Our target is the crossover junction endodeoxyribonuclease RusA from Bakolyvirus, with this sequence: MLEFRSYTVPYPPSVNRIWRAVEGRVVLSKVGRDYYRKAEAHVLKPGRVPPAITGCCVVWVRLWMPDNRARDIDNPIKVLFDLLTRCKVWVDDSQVDELHVSRARDENGGRVDIIVQYN

Our starting binder is a nanobody: DVQLVESGGGLVQPGGSLRLSCAASGFTVGDAVMGWFRQAPGKEREFIGAIFPNSRSPFYAISEKGRFTISRDNSKNTLYLQMNSLRPEDTAVYYCAKIPSLNDPNSEDRIYWGQGTLVTVSS

Here is the predicted structure of the unmutated complex.
């Protein structure tokens, strides 16, 4: 009954760089479009799309920091949740009941490891 | 066939240490997301932590990470859990698992469990 999925995706740009205003609308920036294109390719395997999770989720996020600059730990979270929603990993990010976030560095630069627990 | 066999459990006194092993066959441990879990009597299975293919540093889900260390030895295709400063509440069946990685087109969509190894912490 207890199930798990894991993902490794590129570290997202700042949430402030994802969106821009065009003619009174808020749309994805080029930076945002490029990020989601790359990251969706990591989540959506060719020829294989698991069913969307419909129940409550517990999520662990390990942020592998791309550099030593000061960064807010919560800044990438909305972008990552929007990614998983866009990829139909779940129906809506309101399904997340618990979120655990930690950060670290290693020599390979930035990325994000994600584990989703569900029933 | 994916198989995971845990060993190294047993009876240990509080404050003691154990190293659990998880021998894997049918796949390469270094290419997989591998995790440790435990299930105490009458409780749901609890995620302890995982190690990802591109990382030397494990990911820990439980707050007791200072006492527990996950590692792997790719030459032996084996995952380890080092447990120190054991307490009676650590008494559980410990499981290793191959966690599905949806980044990997060769990864199956299901979690694979070992049969478990019993750790009893008691004086």
């Amino acid at each position: 009954m207890l199930e798990f999925r894991s993902y490794t995706v590129p570290y997202p740009p700042s949430v402030n760089r994802i969106w821009r205003a065009v003619e009174g609308r808020v749309v994805l920036s080029k930076v945002g479009r490029d990020y989601y294109r790359k990251a969706e390719a990591h989540v959506l395997k060719p020829g294989r799309v698991p069913p969307a999770i419909t129940g409550c989720c517990v999520v662990w996020v390990r942020l592998w920091m791309p550099d030593n600059r000061a960064r807010d730990i919560d800044n990438p979270i909305k972008v990552l949740f929007d990614l998983l929603t866009r990829c139909k990993v779940w129906v809506d990010d309101s399904q997340v009941d618990e979120l655990h976030v930690s950060r670290a560095r290693d020599e390979n630069g930035g990325r994000v490891d994600i584990i989703v627990q569900y029933n | 066939d994916v198989q995971l066999v845990e060993s190294g459990g047993g009876l240990v006194q509080p404050g003691g240490s154990l190293r659990l092993s998880c021998a894997a066959s049918g796949f390469t441990v270094g290419d997989a997301v591998m995790g440790w879990f435990r299930q105490a009597p009458g409780k749901e299975r609890e995620f302890i932590g995982a190690i990802f293919p591109n990382s030397r540093s494990p990911f820990y889900a439980i707050s007791e990470k200072g006492r527990f260390t996950i590692s792997r030895d790719n030459s032996k295709n084996t995952l380890y859990l080092q447990m120190n400063s054991l307490r009676p509440e650590d008494t559980a069946v410990y499981y290793c698992a191959k966690i599905p990685s949806l980044n990997d087109p060769n990864s199956e969509d299901r979690i694979y469990w070992g049969q478990g190894t019993l750790v009893t912490v008691s004086s």

We number each chain sequentially, without an antibody scheme. Every structure is computed, and every verdict on binding is a prediction from the modelled interface rather than a measurement.

The site is built mostly from strands. Target F4, W60, W64 and I115 offer nonpolar surface to the binder's framework and CDR2 loop. The CDR3 loop pairs backbone to backbone with target S6, then reaches toward target H42 and R48. The starting binder is our current lead until a candidate outranks it.

Carrying I99Y, our first candidate probably binds more weakly than the current lead. In CDR3, isoleucine only grazes the target, while tyrosine rests against target F4 and I115. But binder F47 loses target I115, and binder P100 loses its backbone pairing with target S6. Despite some new CDR2 contacts, the bulky ring seems to unsettle its neighbours, and I99 stays.

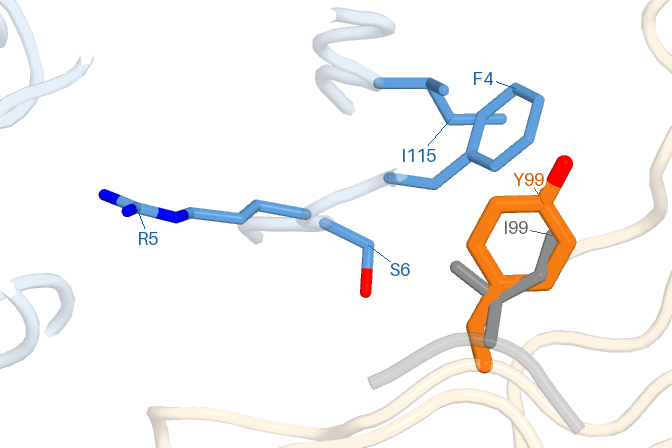
I99Y near target F4, R5, S6 and I115, with the old side chain gray, the new one orange and target residues blue. Dashes in these pictures mark polar contacts in a single prediction; the description keeps to bonds found in a majority of the models.

The predicted effect of N103S on binding is positive. Like asparagine, this CDR3 serine touches target Y7 and T8 and hydrogen-bonds to the backbones of T8 and H42. Its own backbone also bonds to target K45, perhaps because a shorter polar side chain lets the loop settle. This becomes the current lead.

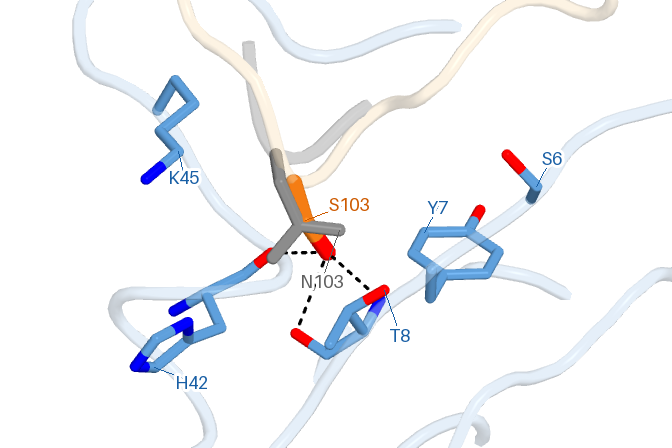
N103S with target S6, Y7, T8, H42 and K45.

Following S57G, we expect the complex to be about equally stable. Without its side chain, this CDR2 position largely lets go of target W64. Binder S55 picks up that ring, which may compensate. We keep serine.

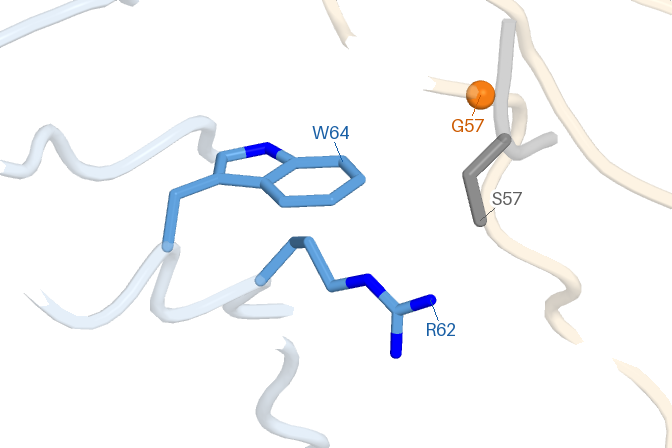
S57G beside target R62 and W64.

F52L, within CDR2, strongly disfavors binding in the model. Phenylalanine spans target S6, D113 and I115, whereas leucine holds only D113, and binder F47 also slips off target I115. A broad, flat ring apparently covers these strands in a way a branched side chain cannot, so F52 stays.

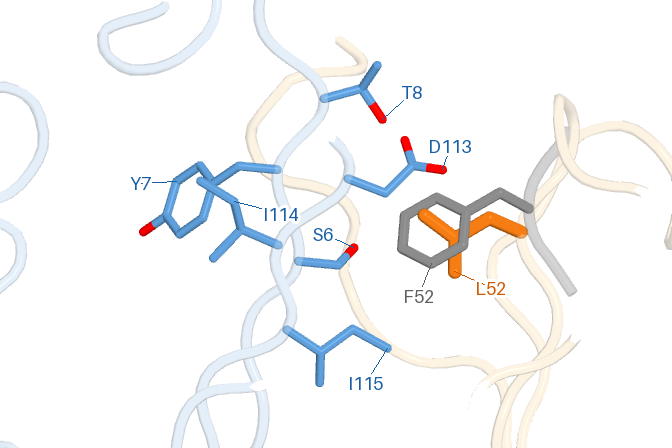
F52L facing target S6 to T8 and D113 to I115.

Together, F59Y and P100L are predicted to render the binder far less sticky. In CDR2, the ring at 59 keeps target W60 but trades I115 for R62. Position 100 retains its backbone bonds to target S6, while binder I111 loses target F4. A hydroxyl near nonpolar surface or the loss of proline's rigidity could be responsible. We cannot separate them, and take neither.

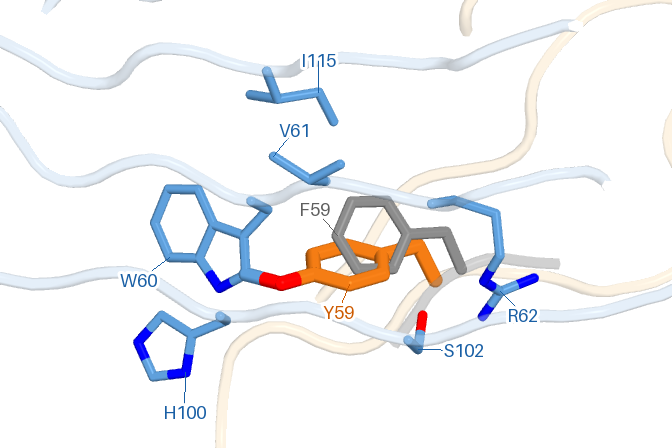
F59Y near target W60, V61, R62 and I115.

With S55T and D109L, the next candidate is probably a stronger binder than the current lead. Threonine's extra methyl group turns a glancing CDR2 contact with target W64 into close packing. In CDR3, leucine still lies against target R48 but gives up aspartate's salt bridge, so that charge pair appears dispensable. Either mutation could supply the gain, and both go forward.

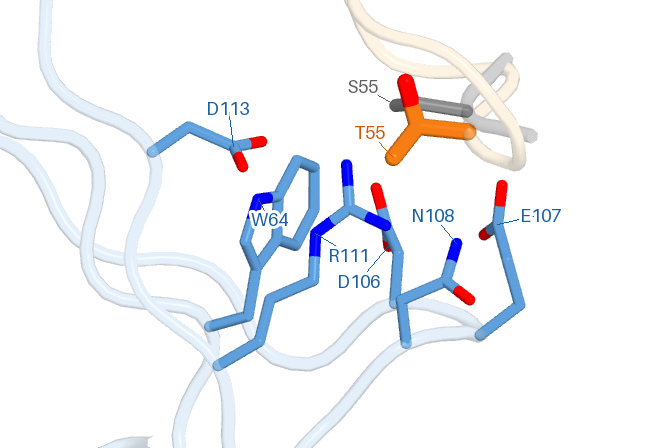
S55T with target W64, N108, R111 and their neighbours.

The computed effect of S101F on binding is positive. Serine hardly reaches the target from this CDR3 position, whereas phenylalanine lies along target S6, Y7 and T8. Nearby, binder L102 shifts from target P50 to R48, which binder L109 releases. Covering the strand with a ring plausibly explains the gain, and F101 joins the current lead.

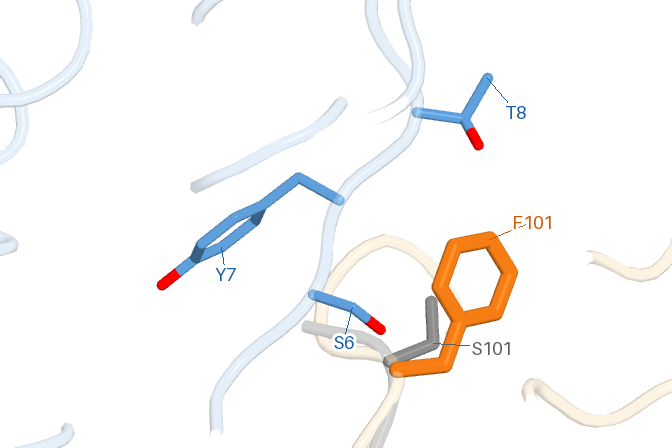
S101F alongside target S6, Y7 and T8.

After F101H, the modelled complex is about as stable as before. Histidine keeps a ring against target S6 and Y7 and replaces packing on T8 with hydrogen bonds. That looks like an even exchange, and we stay with phenylalanine.

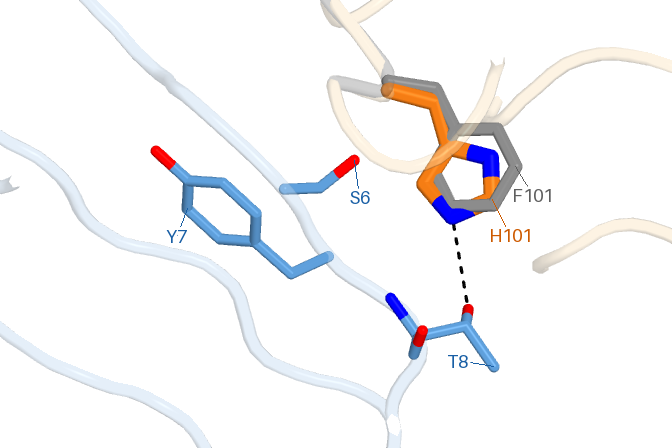
F101H alongside target S6, Y7 and T8.

D104S, within CDR3, has a roughly neutral influence on predicted binding. Both residues bond to target R48 through their backbone, which may be why removing the charge matters little. We retain D104.

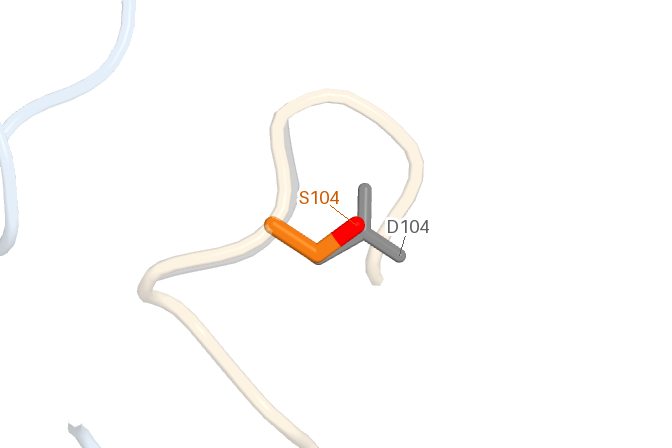
D104S, with no target residue close enough to be drawn.

I99L and L102G together make the binder less sticky in the model. Leucine at 99 makes closer contact with target F4. Glycine at 102 preserves the backbone pairing with target S6, but loses leucine's packing against R5, Y7 and R48 and the hydrogen bond to R48. That loss is a likely cause, although neither mutation is tested alone. We leave both behind.

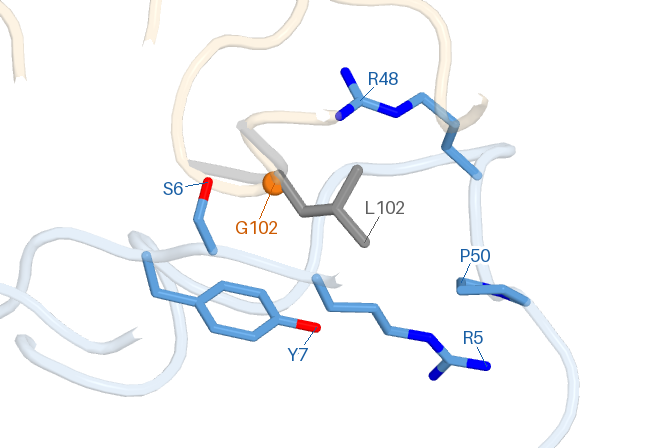
L102G among target R5, S6, Y7, R48 and P50.

Carrying S57E, the nanobody probably binds much like the current lead. Glutamate leans on target W64 as serine does, and its charge finds no salt bridge partner. Serine remains.

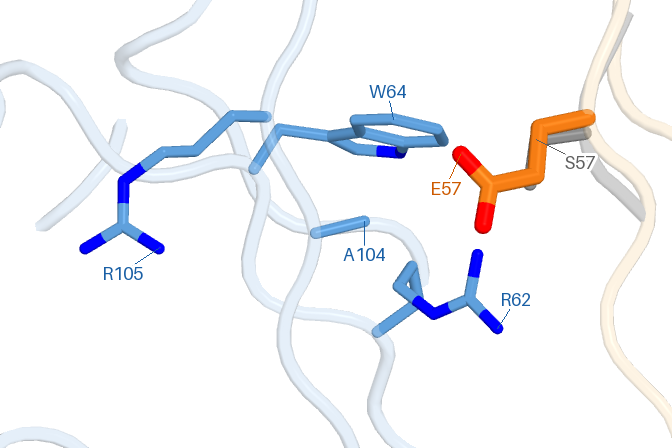
S57E near target R62, W64, A104 and R105.

The joint effect of F101Y and S103G on binding is predicted to be negative. Tyrosine keeps the ring's contacts and adds a hydrogen bond to target T8. Glycine, however, gives up serine's bonds to target T8, H42 and K45, and may loosen the loop. This points toward position 103 without proving it, and we adopt neither mutation.

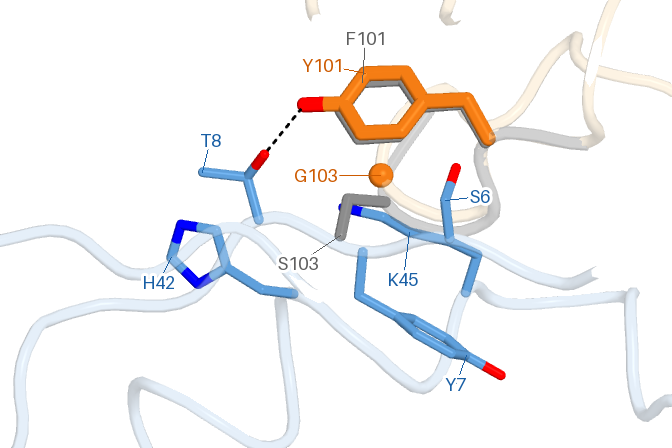
F101Y and S103G with target S6, Y7, T8, H42 and K45.

Following F101S and S103N, we expect a far less stable complex. Both positions return to their starting residues. The ring over target S6, Y7 and T8 disappears, and position 103 still bonds to target T8 and H42 but loses K45. This agrees with the earlier single mutations in the opposite direction, and the current lead stands.

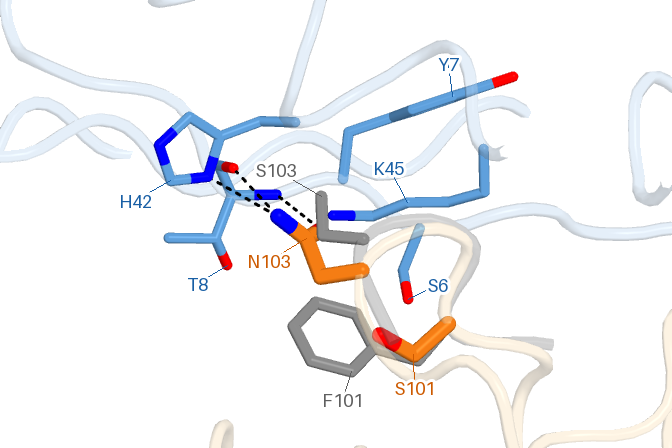
F101S and S103N with target S6, Y7, T8, H42 and K45.

P105Q, in CDR3, neither clearly favors nor disfavors modelled binding. Proline's contact with target K45 gives way to a glutamine hydrogen bond to the backbone of target P46, seemingly of similar worth. We keep proline.

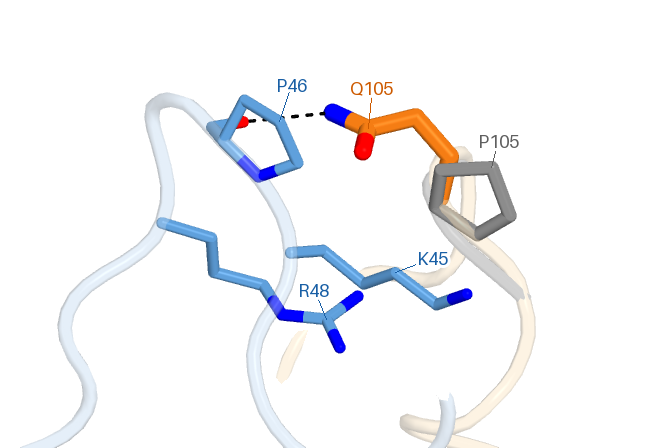
P105Q near target K45, P46 and R48.

S57N with D104K leaves the binder about as sticky as before, by our prediction. Asparagine maintains contact with target W64. Lysine loses the backbone bond to target R48, and binder L102 also releases R48, while binder N106 gains a backbone bond to target P46. The contacts do not readily explain why these losses cost so little. Neither mutation goes forward.

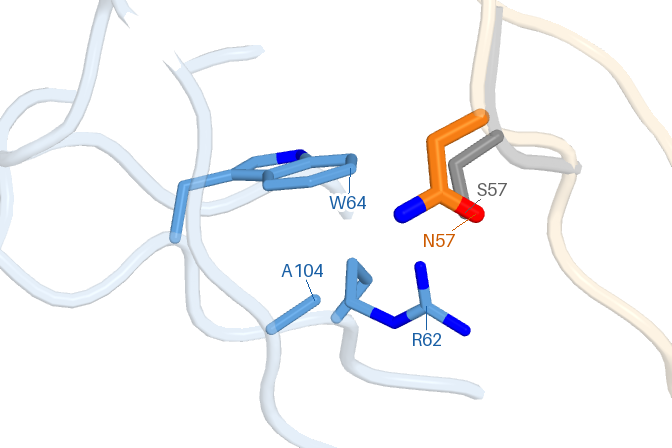
S57N beside target R62, W64 and A104.

With L102W, the candidate is probably a weaker binder than the current lead. Tryptophan preserves leucine's contacts with target R5, S6 and Y7, but exchanges R48 for K45 and P50. Meanwhile, binder P100 loses target F4, and binder S103 loses its bond to target K45. The large ring may displace the loop even as it adds contacts, so L102 stays.

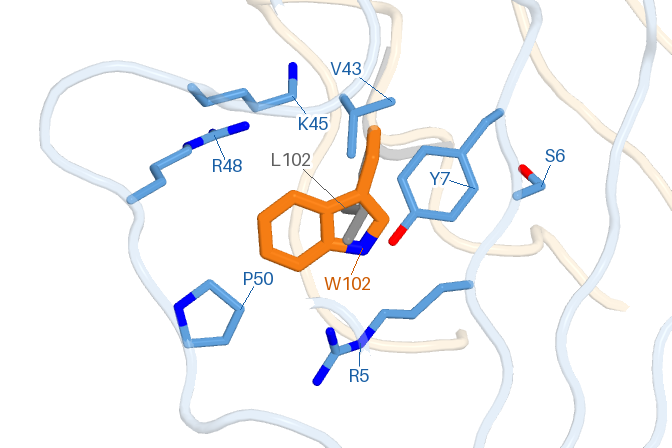
L102W among target R5, S6, Y7, K45, R48 and P50.

For I99N with P105D, the expected effect on binding is negative. Aspartate adds a salt bridge to target K45, while asparagine, like isoleucine, only skims target F4 and S6. Binder L102 no longer rests against target R48. A polar group beside target F4 or the loss of proline's stiffness might outweigh the new bridge, but the contacts do not settle it. We keep neither mutation.

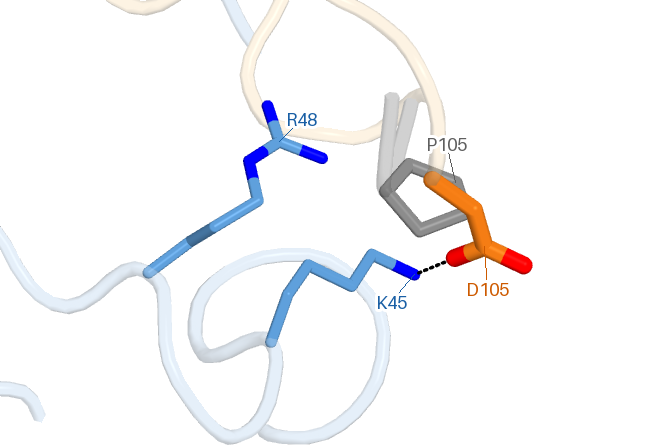
P105D beside target K45 and R48.

The best design of the series therefore carries S55T, S101F, S103 from the N103S mutation, and D109L. It is predicted to bind far better than the start, with a confidently modelled interface.

Here is its sequence: DVQLVESGGGLVQPGGSLRLSCAASGFTVGDAVMGWFRQAPGKEREFIGAIFPNTRSPFYAISEKGRFTISRDNSKNTLYLQMNSLRPEDTAVYYCAKIPFLSDPNSELRIYWGQGTLVTVSS

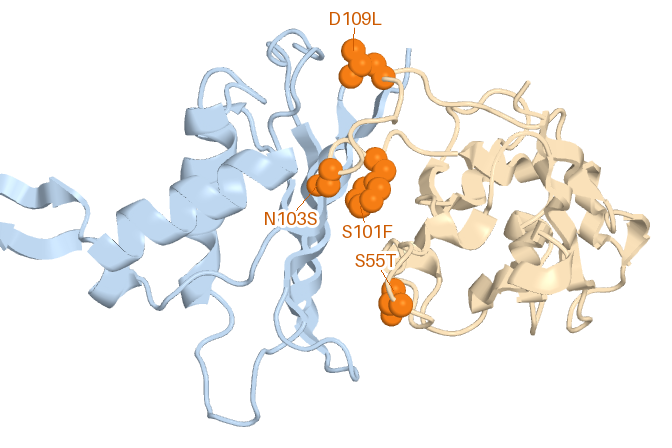
The whole final complex, with the target pale blue, the binder pale orange and side chains that differ from the start as orange spheres.

So what does this target want? The predictions favor aromatic cover over its strands. Binder F37, F47, F52 and F59 together cover target F4, W60 and I115, with the clearest evidence for the ring at 52. In CDR3, binder P100 and L102 pair with the backbone of target S6. Around that pairing, the models prefer a ring at binder 101, either phenylalanine or histidine, a medium-sized leucine at 102, and a small hydrogen-bonding serine at 103. Binder T55 and L109 are favored as a pair, while positions 57, 104 and 105 accept some substitutions with little change.

The predictions argue against extra bulk at binder 99 or 102, and against removing the rings at 52 or 101. Glycine at 102 or 103, and F59Y with P100L, also look unfavorable, though that evidence comes from paired mutations. Nothing here shows a predicted reward for matching the charges of target K45 and R48. The models instead favor side chains sized to cover the strands while leaving the backbone pairing intact.